Q: What surface does this antibody Fv cover on its target, a response regulator receiver domain-containing protein from Dyadobacter?

A: A helix near the N-terminus, and the loops and helix start beside it. The structures and binding outcomes here are all predictions, with no measurements behind them.

Q: The target is: MKIPPFEVAIVDDNALVRHATRYMLSNNNINIAFEAENGQDCIEKMQQSSQKPDIIVLDMEMPIMTGFQAAVILKKNWPLTKIIAFSGRDDSESIRDILAAGADFFLSKHSEPAAFISLVRSASGLV
The starting Fv is: VH: QVQLVQSGGEVKKPGASVKVSCKASGYTFTSYDISWVRQAPGQGLEWMGWINPSSGSTKYAQKVQGRVSMTIDTHTSTANMELRSLRSDDTAVYYCAKNGSKYEWDWGNDGIGVWGQGTTVTVSS VL: DVVMTQSPLSLPVTLGQPASISCRSSQSLLFIENINFLSWFQQRPGQSPRRLIYKGSNRASGVPDRFSGSGSGTDFTLKISRVEAEDVGVYYCMQYYDSPRTFGGGTKVEIK

Co-folded model of the target and the binder:
Amino acid sequence: MKIPPFEVAIVDDNALVRHATRYMLSNNNINIAFEAENGQDCIEKMQQSSQKPDIIVLDMEMPIMTGFQAAVILKKNWPLTKIIAFSGRDDSESIRDILAAGADFFLSKHSEPAAFISLVRSASGLV
Amino acid sequence: QVQLVQSGGEVKKPGASVKVSCKASGYTFTSYDISWVRQAPGQGLEWMGWINPSSGSTKYAQKVQGRVSMTIDTHTSTANMELRSLRSDDTAVYYCAKNGSKYEWDWGNDGIGVWGQGTTVTVSS
Amino acid sequence: DVVMTQSPLSLPVTLGQPASISCRSSQSLLFIENINFLSWFQQRPGQSPRRLIYKGSNRASGVPDRFSGSGSGTDFTLKISRVEAEDVGVYYCMQYYDSPRTFGGGTKVEIK
Repeated sequence: MKIPPFEVAIVDDNALVRHATRYMLSNNNINIAFEAENGQDCIEKMQQSSQKPDIIVLDMEMPIMTGFQAAVILKKNWPLTKIIAFSGRDDSESIRDILAAGADFFLSKHSEPAAFISLVRSASGLV
Repeated sequence: QVQLVQSGGEVKKPGASVKVSCKASGYTFTSYDISWVRQAPGQGLEWMGWINPSSGSTKYAQKVQGRVSMTIDTHTSTANMELRSLRSDDTAVYYCAKNGSKYEWDWGNDGIGVWGQGTTVTVSS
Repeated sequence: DVVMTQSPLSLPVTLGQPASISCRSSQSLLFIENINFLSWFQQRPGQSPRRLIYKGSNRASGVPDRFSGSGSGTDFTLKISRVEAEDVGVYYCMQYYDSPRTFGGGTKVEIK
């Protein structure tokens, strides 16, 4: 029995991070819904899209609209889309604040590459 | 000059605990992960875990999970590893090692870089 | 865990001749493009390990250019173009693509 492919959006202001994330997802046969450079860009693409991504990989520290601000809006308006917060801040207080903002999962930017793919696949089983 | 200077060798009995210290100098201590690696006599290298000195986050190898604690003292730029409930097969040289780069989710992860001189822990009954 | 398999286990070499050490991983270590999360270390007798190569092919600072790393994905090679007496020791590969970080079993290089 085949599980239908799911789609992931990449939201990060760093072009190198977006490139690496795109490469990792593509090499693991995970479809990419869109890429966004900040929270406002992400919200606009969500509003324009007829089919929403299953998962958003969301950088928490971005200009214009932060991932914290975006997570609140995303969870309120599109609660079926899961949010993986992707942060360089991985202390316990930062993780608590990230989850309180509405992120469903947390991943440290210090994590090994295999942890990223494992979490995305685990999260896809919950959509 | 990057240096990691470890505490002196120890002889312990089974069931005891050991704490190995690793004092860092020559770089911004909180910016780089510290790994702990051990080497049993005549054997290869075995990774035990790492600690992020900025956040205190740790990851431990499953083989030592539950017996190991890695901690940081940022005031003294010192990493500590404690191994509890020692067994004879914990006899090894224990190394601390600094990651070669700050790890960011970009192209910059260099893995383990500079190593300490090692600390011999002997567990004998 | 990612299994790292080195060969040969023992490598007797003649001074001035090339040496080659193989490392194979049970899964791909390719991060992106030509960057693989694999390092090579040298451990001289009685010393702690010293990094030679990181990211599969990048030579660490202060490492002689007779050392080179190559390969991608699952198959990697460390080459010493002309072996010198100070190259005696045990060489280890290590993957850092997945946790736990794991080492190969080592290759002992010794002079004939």
How are residues named?

A: Numbering is sequential along each chain. Binder residues carry VH or VL; all others are the target's.

Q: VH S57 hydrogen-bonds to the D90 backbone, and VH G108 has no steady contact. How does VH S57→F/G108→F change affinity?

A: It probably raises it, making this the current lead. VH F57 lies against D90, I95 and S108, and VH F108 reaches L16. Both rings plausibly bury more surface, though their contributions can't be separated.

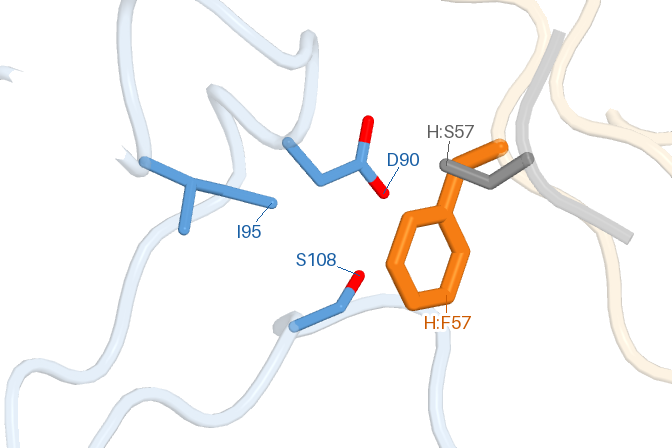
VH S57→F beside D90, I95 and S108, with the old side chain gray, the new one orange and target residues blue. Each close-up shows one of several predicted models, with close polar atoms joined by dashes; the discussion ignores those that don't recur across predictions.

Q: VL Y97 touches M24, P113 and A114, with a backbone hydrogen bond to A114. Does changing it and the L16 contact, in VH F108→L/VL Y97→H, do anything to binding?

A: Yes, predicted binding weakens sharply, and no reliable pose emerges. Both replacements are smaller and may cover these nonpolar patches poorly.

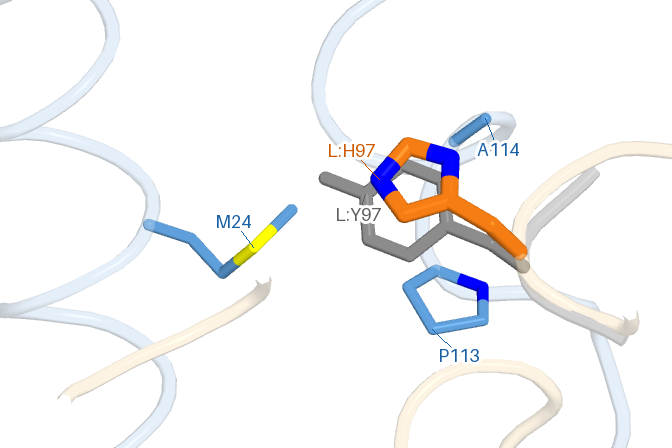
VL Y97→H near M24, P113 and A114, overlaid on the earlier pose.

Q: VL F31 sits against A20, M24 and P113, and VH F57 against D90, I95 and S108. Does VH F57→K/VL F31→L gain or lose affinity?

A: It is predicted to lose a great deal, and its placement is uncertain. Two rings go at once, and lysine puts a charge near nonpolar I95.

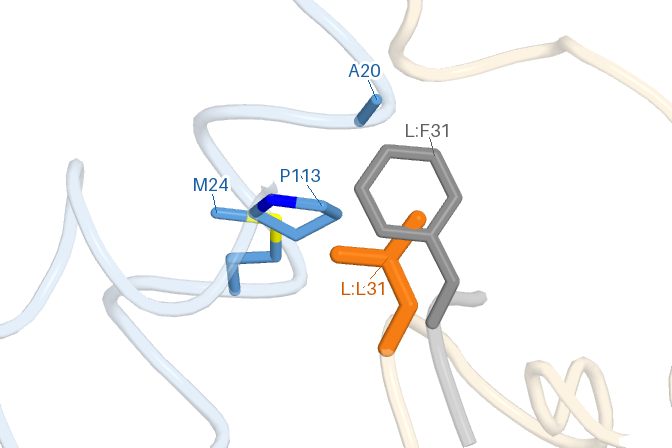
VL F31→L beside A20, M24 and P113.

Q: VL S99 only grazes E112, while VL Y97 covers M24, P113 and A114. Would VL Y97→T/S99→N hurt binding?

A: Yes, it's predicted to hurt badly, leaving no trustworthy pose. Threonine is probably too short to replace the ring, though the asparagine may also matter.

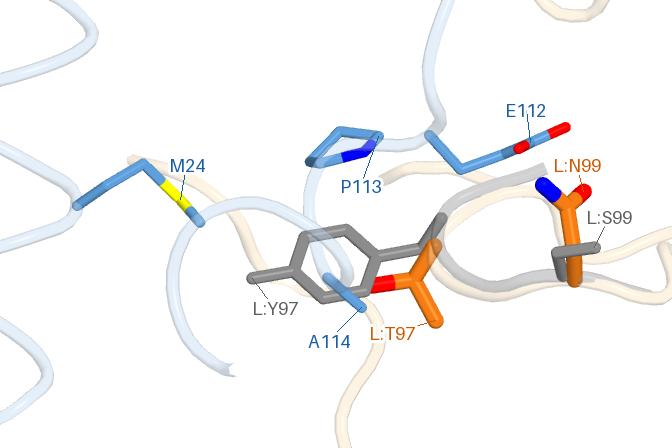
VL Y97→T/S99→N near M24, E112, P113 and A114, overlaid on the earlier pose.

Q: VH N52 hydrogen-bonds to D90 and touches H110. How does changing it and the ring on A20, in VH N52→H/VL F31→M, affect affinity?

A: It probably lowers it greatly. VH H52 keeps H110 but loses the D90 bond, VL M31 loses A20, and the VH D33 bond to H110 disappears. Both the polar network and the helix packing seem to suffer.

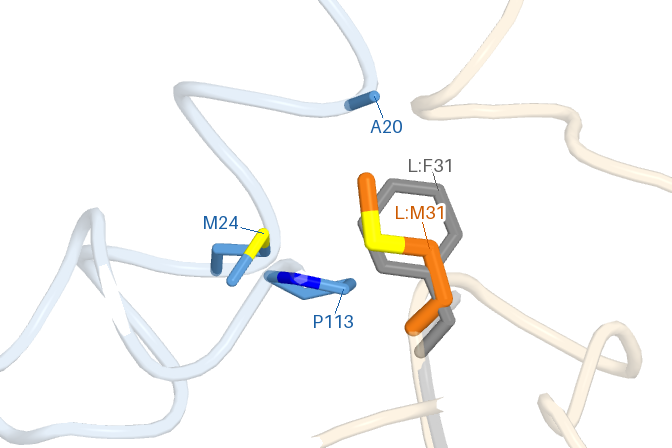
VL F31→M beside A20, M24 and P113.

Q: Returning to the rings on I95 and A20, does VH F57→W/VL F31→L do anything to binding?

A: Yes, it weakens it in the model. VH W57 loses S108, while VL L31 keeps all the old partners. The earlier variant with this leucine fares worse, suggesting that VH 57 tolerates tryptophan better than lysine.

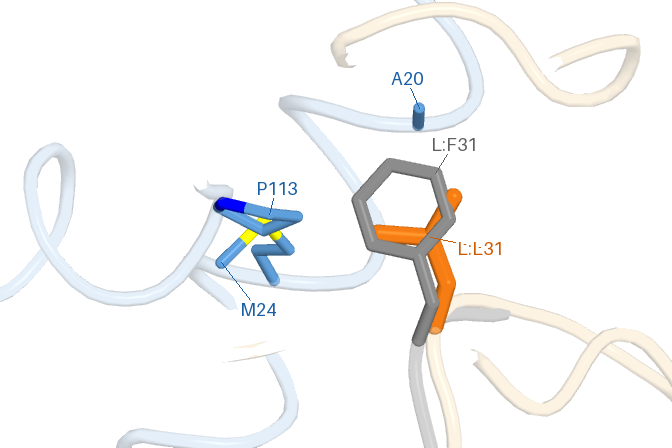
VL F31→L against A20, M24 and P113.

Q: VH D106 has no steady contact. Does VH D106→M gain or lose affinity?

A: It gains predicted affinity and becomes the current lead. Methionine reaches F86, L107, S111, E112, P113 and F116, and its backbone bonds to K109. The loop rearranges: VH W105 gives up F86, K109 and P113, while VH W107 gains T21 and M24. A flexible nonpolar side chain likely suits this largely hydrophobic pocket better than a charged one.

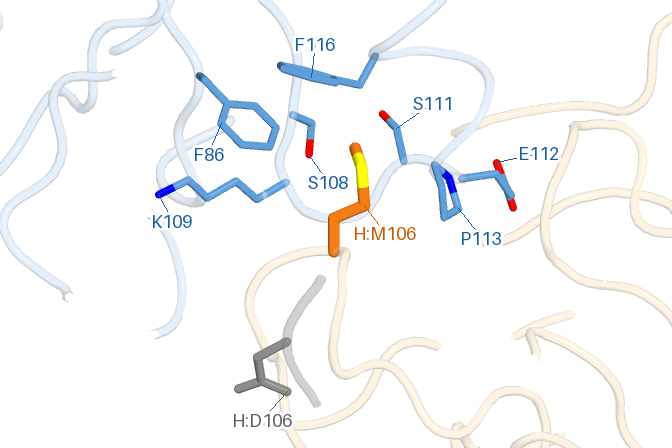
VH D106→M among F86, K109, P113 and F116, with the old binder overlaid on the new pose.

Q: VH F108 now touches L16 and V17, and VH F57 still covers D90, I95 and S108. Would VH F57→I/F108→P hurt?

A: Yes, severely by prediction, with no dependable pose. Both rings are lost, and proline may distort CDR-H3.

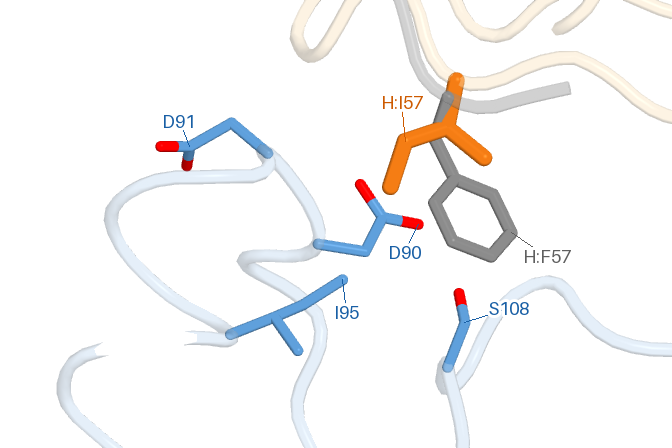
VH F57→I near D90, D91, I95 and S108.

Q: VH W50 touches H110 and S111 and hydrogen-bonds to E112, while VH M106 fills the F86 pocket. How does VH W50→K/M106→I change affinity?

A: It probably lowers it. VH K50 forms a salt bridge with E112 and bonds to the H110 backbone, but VH I106 touches only F86, K109 and S111. The new charge pair apparently can't repay the lost packing.

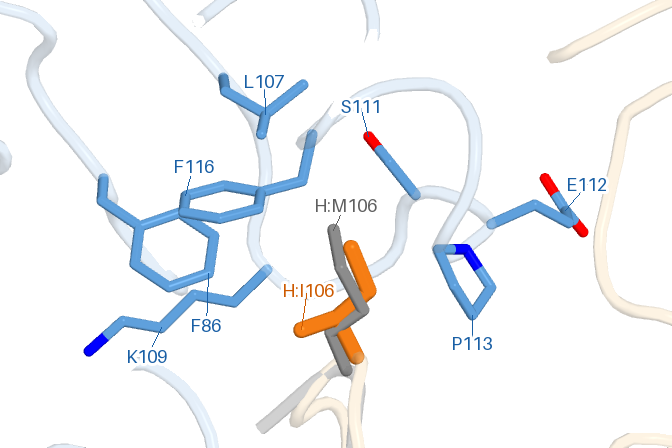
VH M106→I among F86, K109, P113 and F116.

Q: VL L30 just brushes M24, as VL S99 does E112. Does VL L30→V/S99→Y do anything to binding?

A: Yes, modelled binding is far weaker and the pose unresolved. Such faint contacts don't explain the loss.

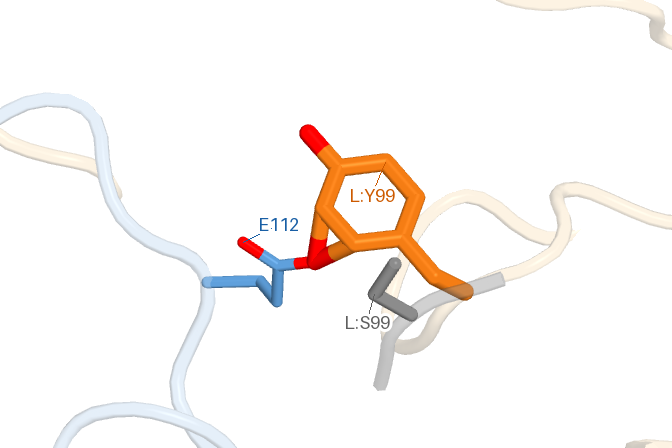
VL S99→Y near E112.

Q: VH S55 hydrogen-bonds to D90 and touches D91; VL F31 rests on A20 and M24. Does VH S55→Y/VL F31→Y gain or lose affinity?

A: A large loss is predicted, without a credible pose. Tyrosine may crowd serine's spot by D90, or bury a hydroxyl against the helix.

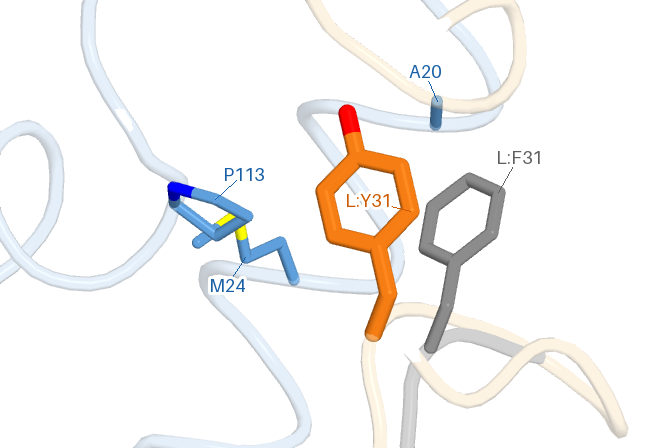
VL F31→Y near A20, M24 and P113.

Q: VH Y103 has no steady contact at this point, and VL E33 skims Y23. Would VH Y103→K/VL E33→Y hurt?

A: No, it should help, and it becomes the current lead. VH K103 touches H110, and VL Y33 lies against H19 and hydrogen-bonds to it. VL F31 adds Y23 and VL I32 adds H19, so CDR-L1 seems to sit more snugly along the helix.

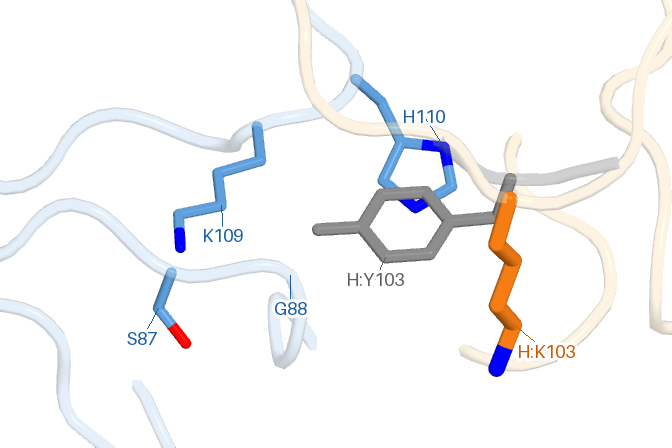
VH Y103→K near S87, G88, K109 and H110.

Q: With VL Y33 on H19 and VH M106 in the F86 pocket, how does VH M106→V/VL Y33→E change affinity?

A: It probably lowers it. VH V106 keeps only F86 and K109 and loses the backbone bond, while VL E33 lets go of H19. Like isoleucine, valine branches close to the backbone and may lack methionine's reach.

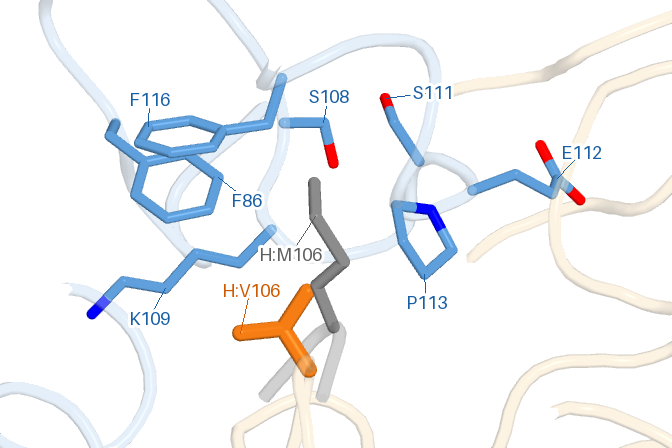
VH M106→V among F86, K109, P113 and F116.

Q: VL R101 forms a salt bridge with E112, and VH F57 spans D90, I95 and S108. Does VH F57→L/VL R101→T do anything to binding?

A: Yes, it's expected to weaken it greatly. VH L57 retains only D90, and VL T101 has no steady contact. VH K59 takes up a salt bridge with E112, apparently without making up the loss.

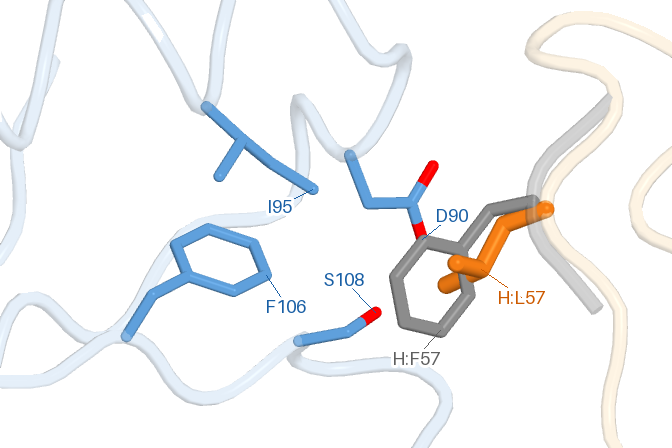
VH F57→L beside D90, I95, F106 and S108.

Q: VL Y96 lightly touches E112 and P113, next to VL Y97 on M24, P113 and A114. Does VL Y96→Q/Y97→H gain or lose affinity?

A: It loses heavily in the prediction. VL Q96 stays marginal; VL H97 keeps A114 and its backbone bond but loses M24 and P113. VH W107 also leaves T21. The backbone bond alone seems insufficient.

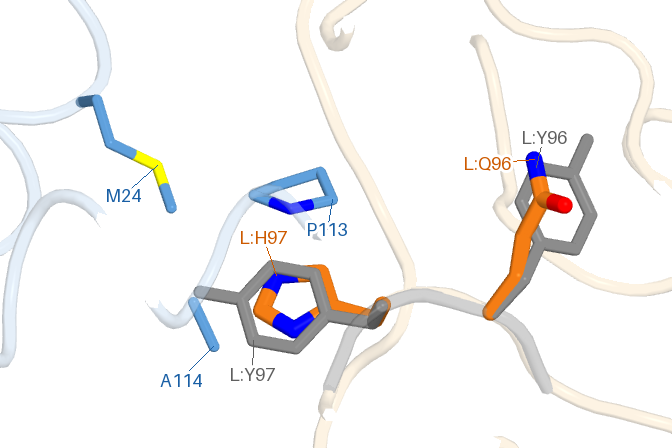
VL Y96→Q/Y97→H near M24, P113 and A114.

Q: VH W105 now touches N14, L16 and V17, and VL N34 has no steady contact. Would VH W105→M/VL N34→D hurt?

A: No, it's predicted to help, and it becomes the current lead. VH M105 reaches V17, F86 and K109, while VH M106 trades F86 and P113 for H110, and VL Y33 gains L16. The slimmer side chain may fit better between helix and strand. VL D34 makes no steady contact, but could act indirectly.

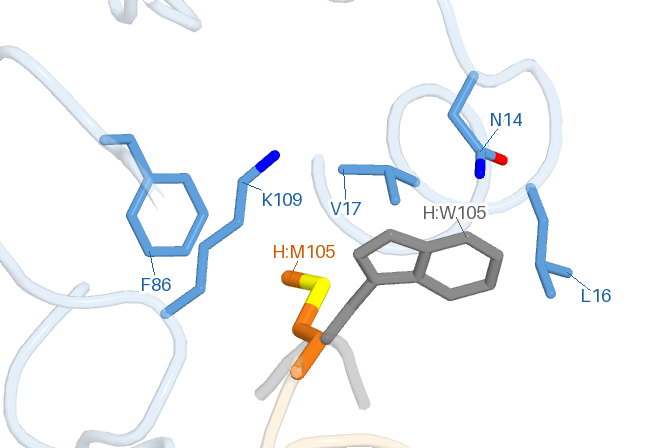
VH W105→M among N14, L16, V17, F86 and K109.

Q: VH S55 still bonds to D90, and VL Y33 covers L16 and H19. How does VH S55→K/VL Y33→R change affinity?

A: It probably lowers it steeply. VH K55 loses D90 and D91 and only nudges G88, while VL R33 shifts to Y23. VH D33 and VH W50 both lose H110. Despite the nearby acids, lysine seems too long for serine's place.

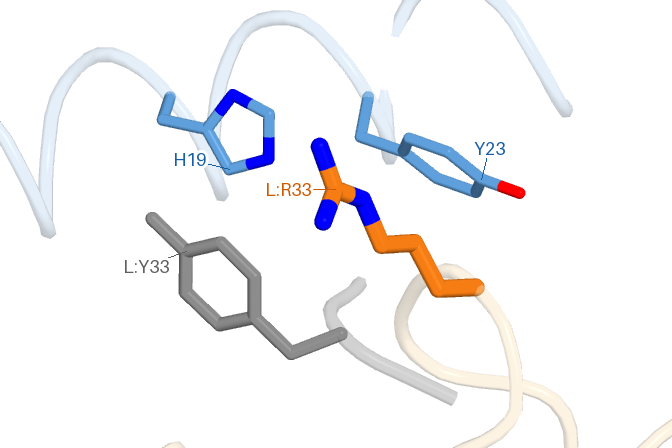
VL Y33→R near H19 and Y23, with the old binder overlaid on the new pose.

Q: Which design comes out best?

A: The one carrying VH S57→F/Y103→K/W105→M/D106→M/G108→F and VL E33→Y/N34→D. It is predicted to bind far better than the start, with a confidently modelled interface.

Its sequence is: VH: QVQLVQSGGEVKKPGASVKVSCKASGYTFTSYDISWVRQAPGQGLEWMGWINPSSGFTKYAQKVQGRVSMTIDTHTSTANMELRSLRSDDTAVYYCAKNGSKKEMMWFNDGIGVWGQGTTVTVSS VL: DVVMTQSPLSLPVTLGQPASISCRSSQSLLFIYDINFLSWFQQRPGQSPRRLIYKGSNRASGVPDRFSGSGSGTDFTLKISRVEAEDVGVYYCMQYYDSPRTFGGGTKVEIK

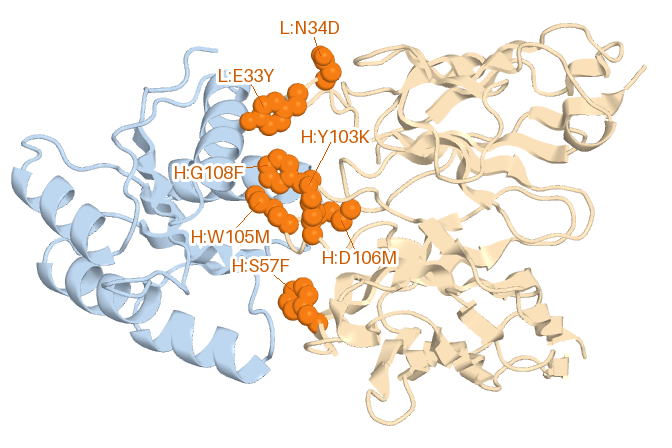
The whole final complex, with the target pale blue, the binder pale orange and changed side chains as orange spheres.

Q: What does this target want from a binder?

A: The predictions favor broad nonpolar coverage: methionines at VH 105 and 106 around K109, VH W107 spanning the helix, F86 and F116, and VH F108 on L16. They favor aromatic rings around these, with VH F57 on I95, VL F31 and VL Y33 along the helix, and VL Y97 on P113 and A114.

The polar edge appears to need precise partners: VH N52 and VH S55 for D90, VH D33 for H110, and VH W50 and VL R101 for E112. The predictions argue against shrinking the rings at VH 57, VH 108, VL 31 and VL 97, branching at VH 106, bulk at VH 55, and adding lysine just because an acid is near. Most substitutions come in pairs, so these individual preferences remain inferences; only VH D106→M is assessed alone.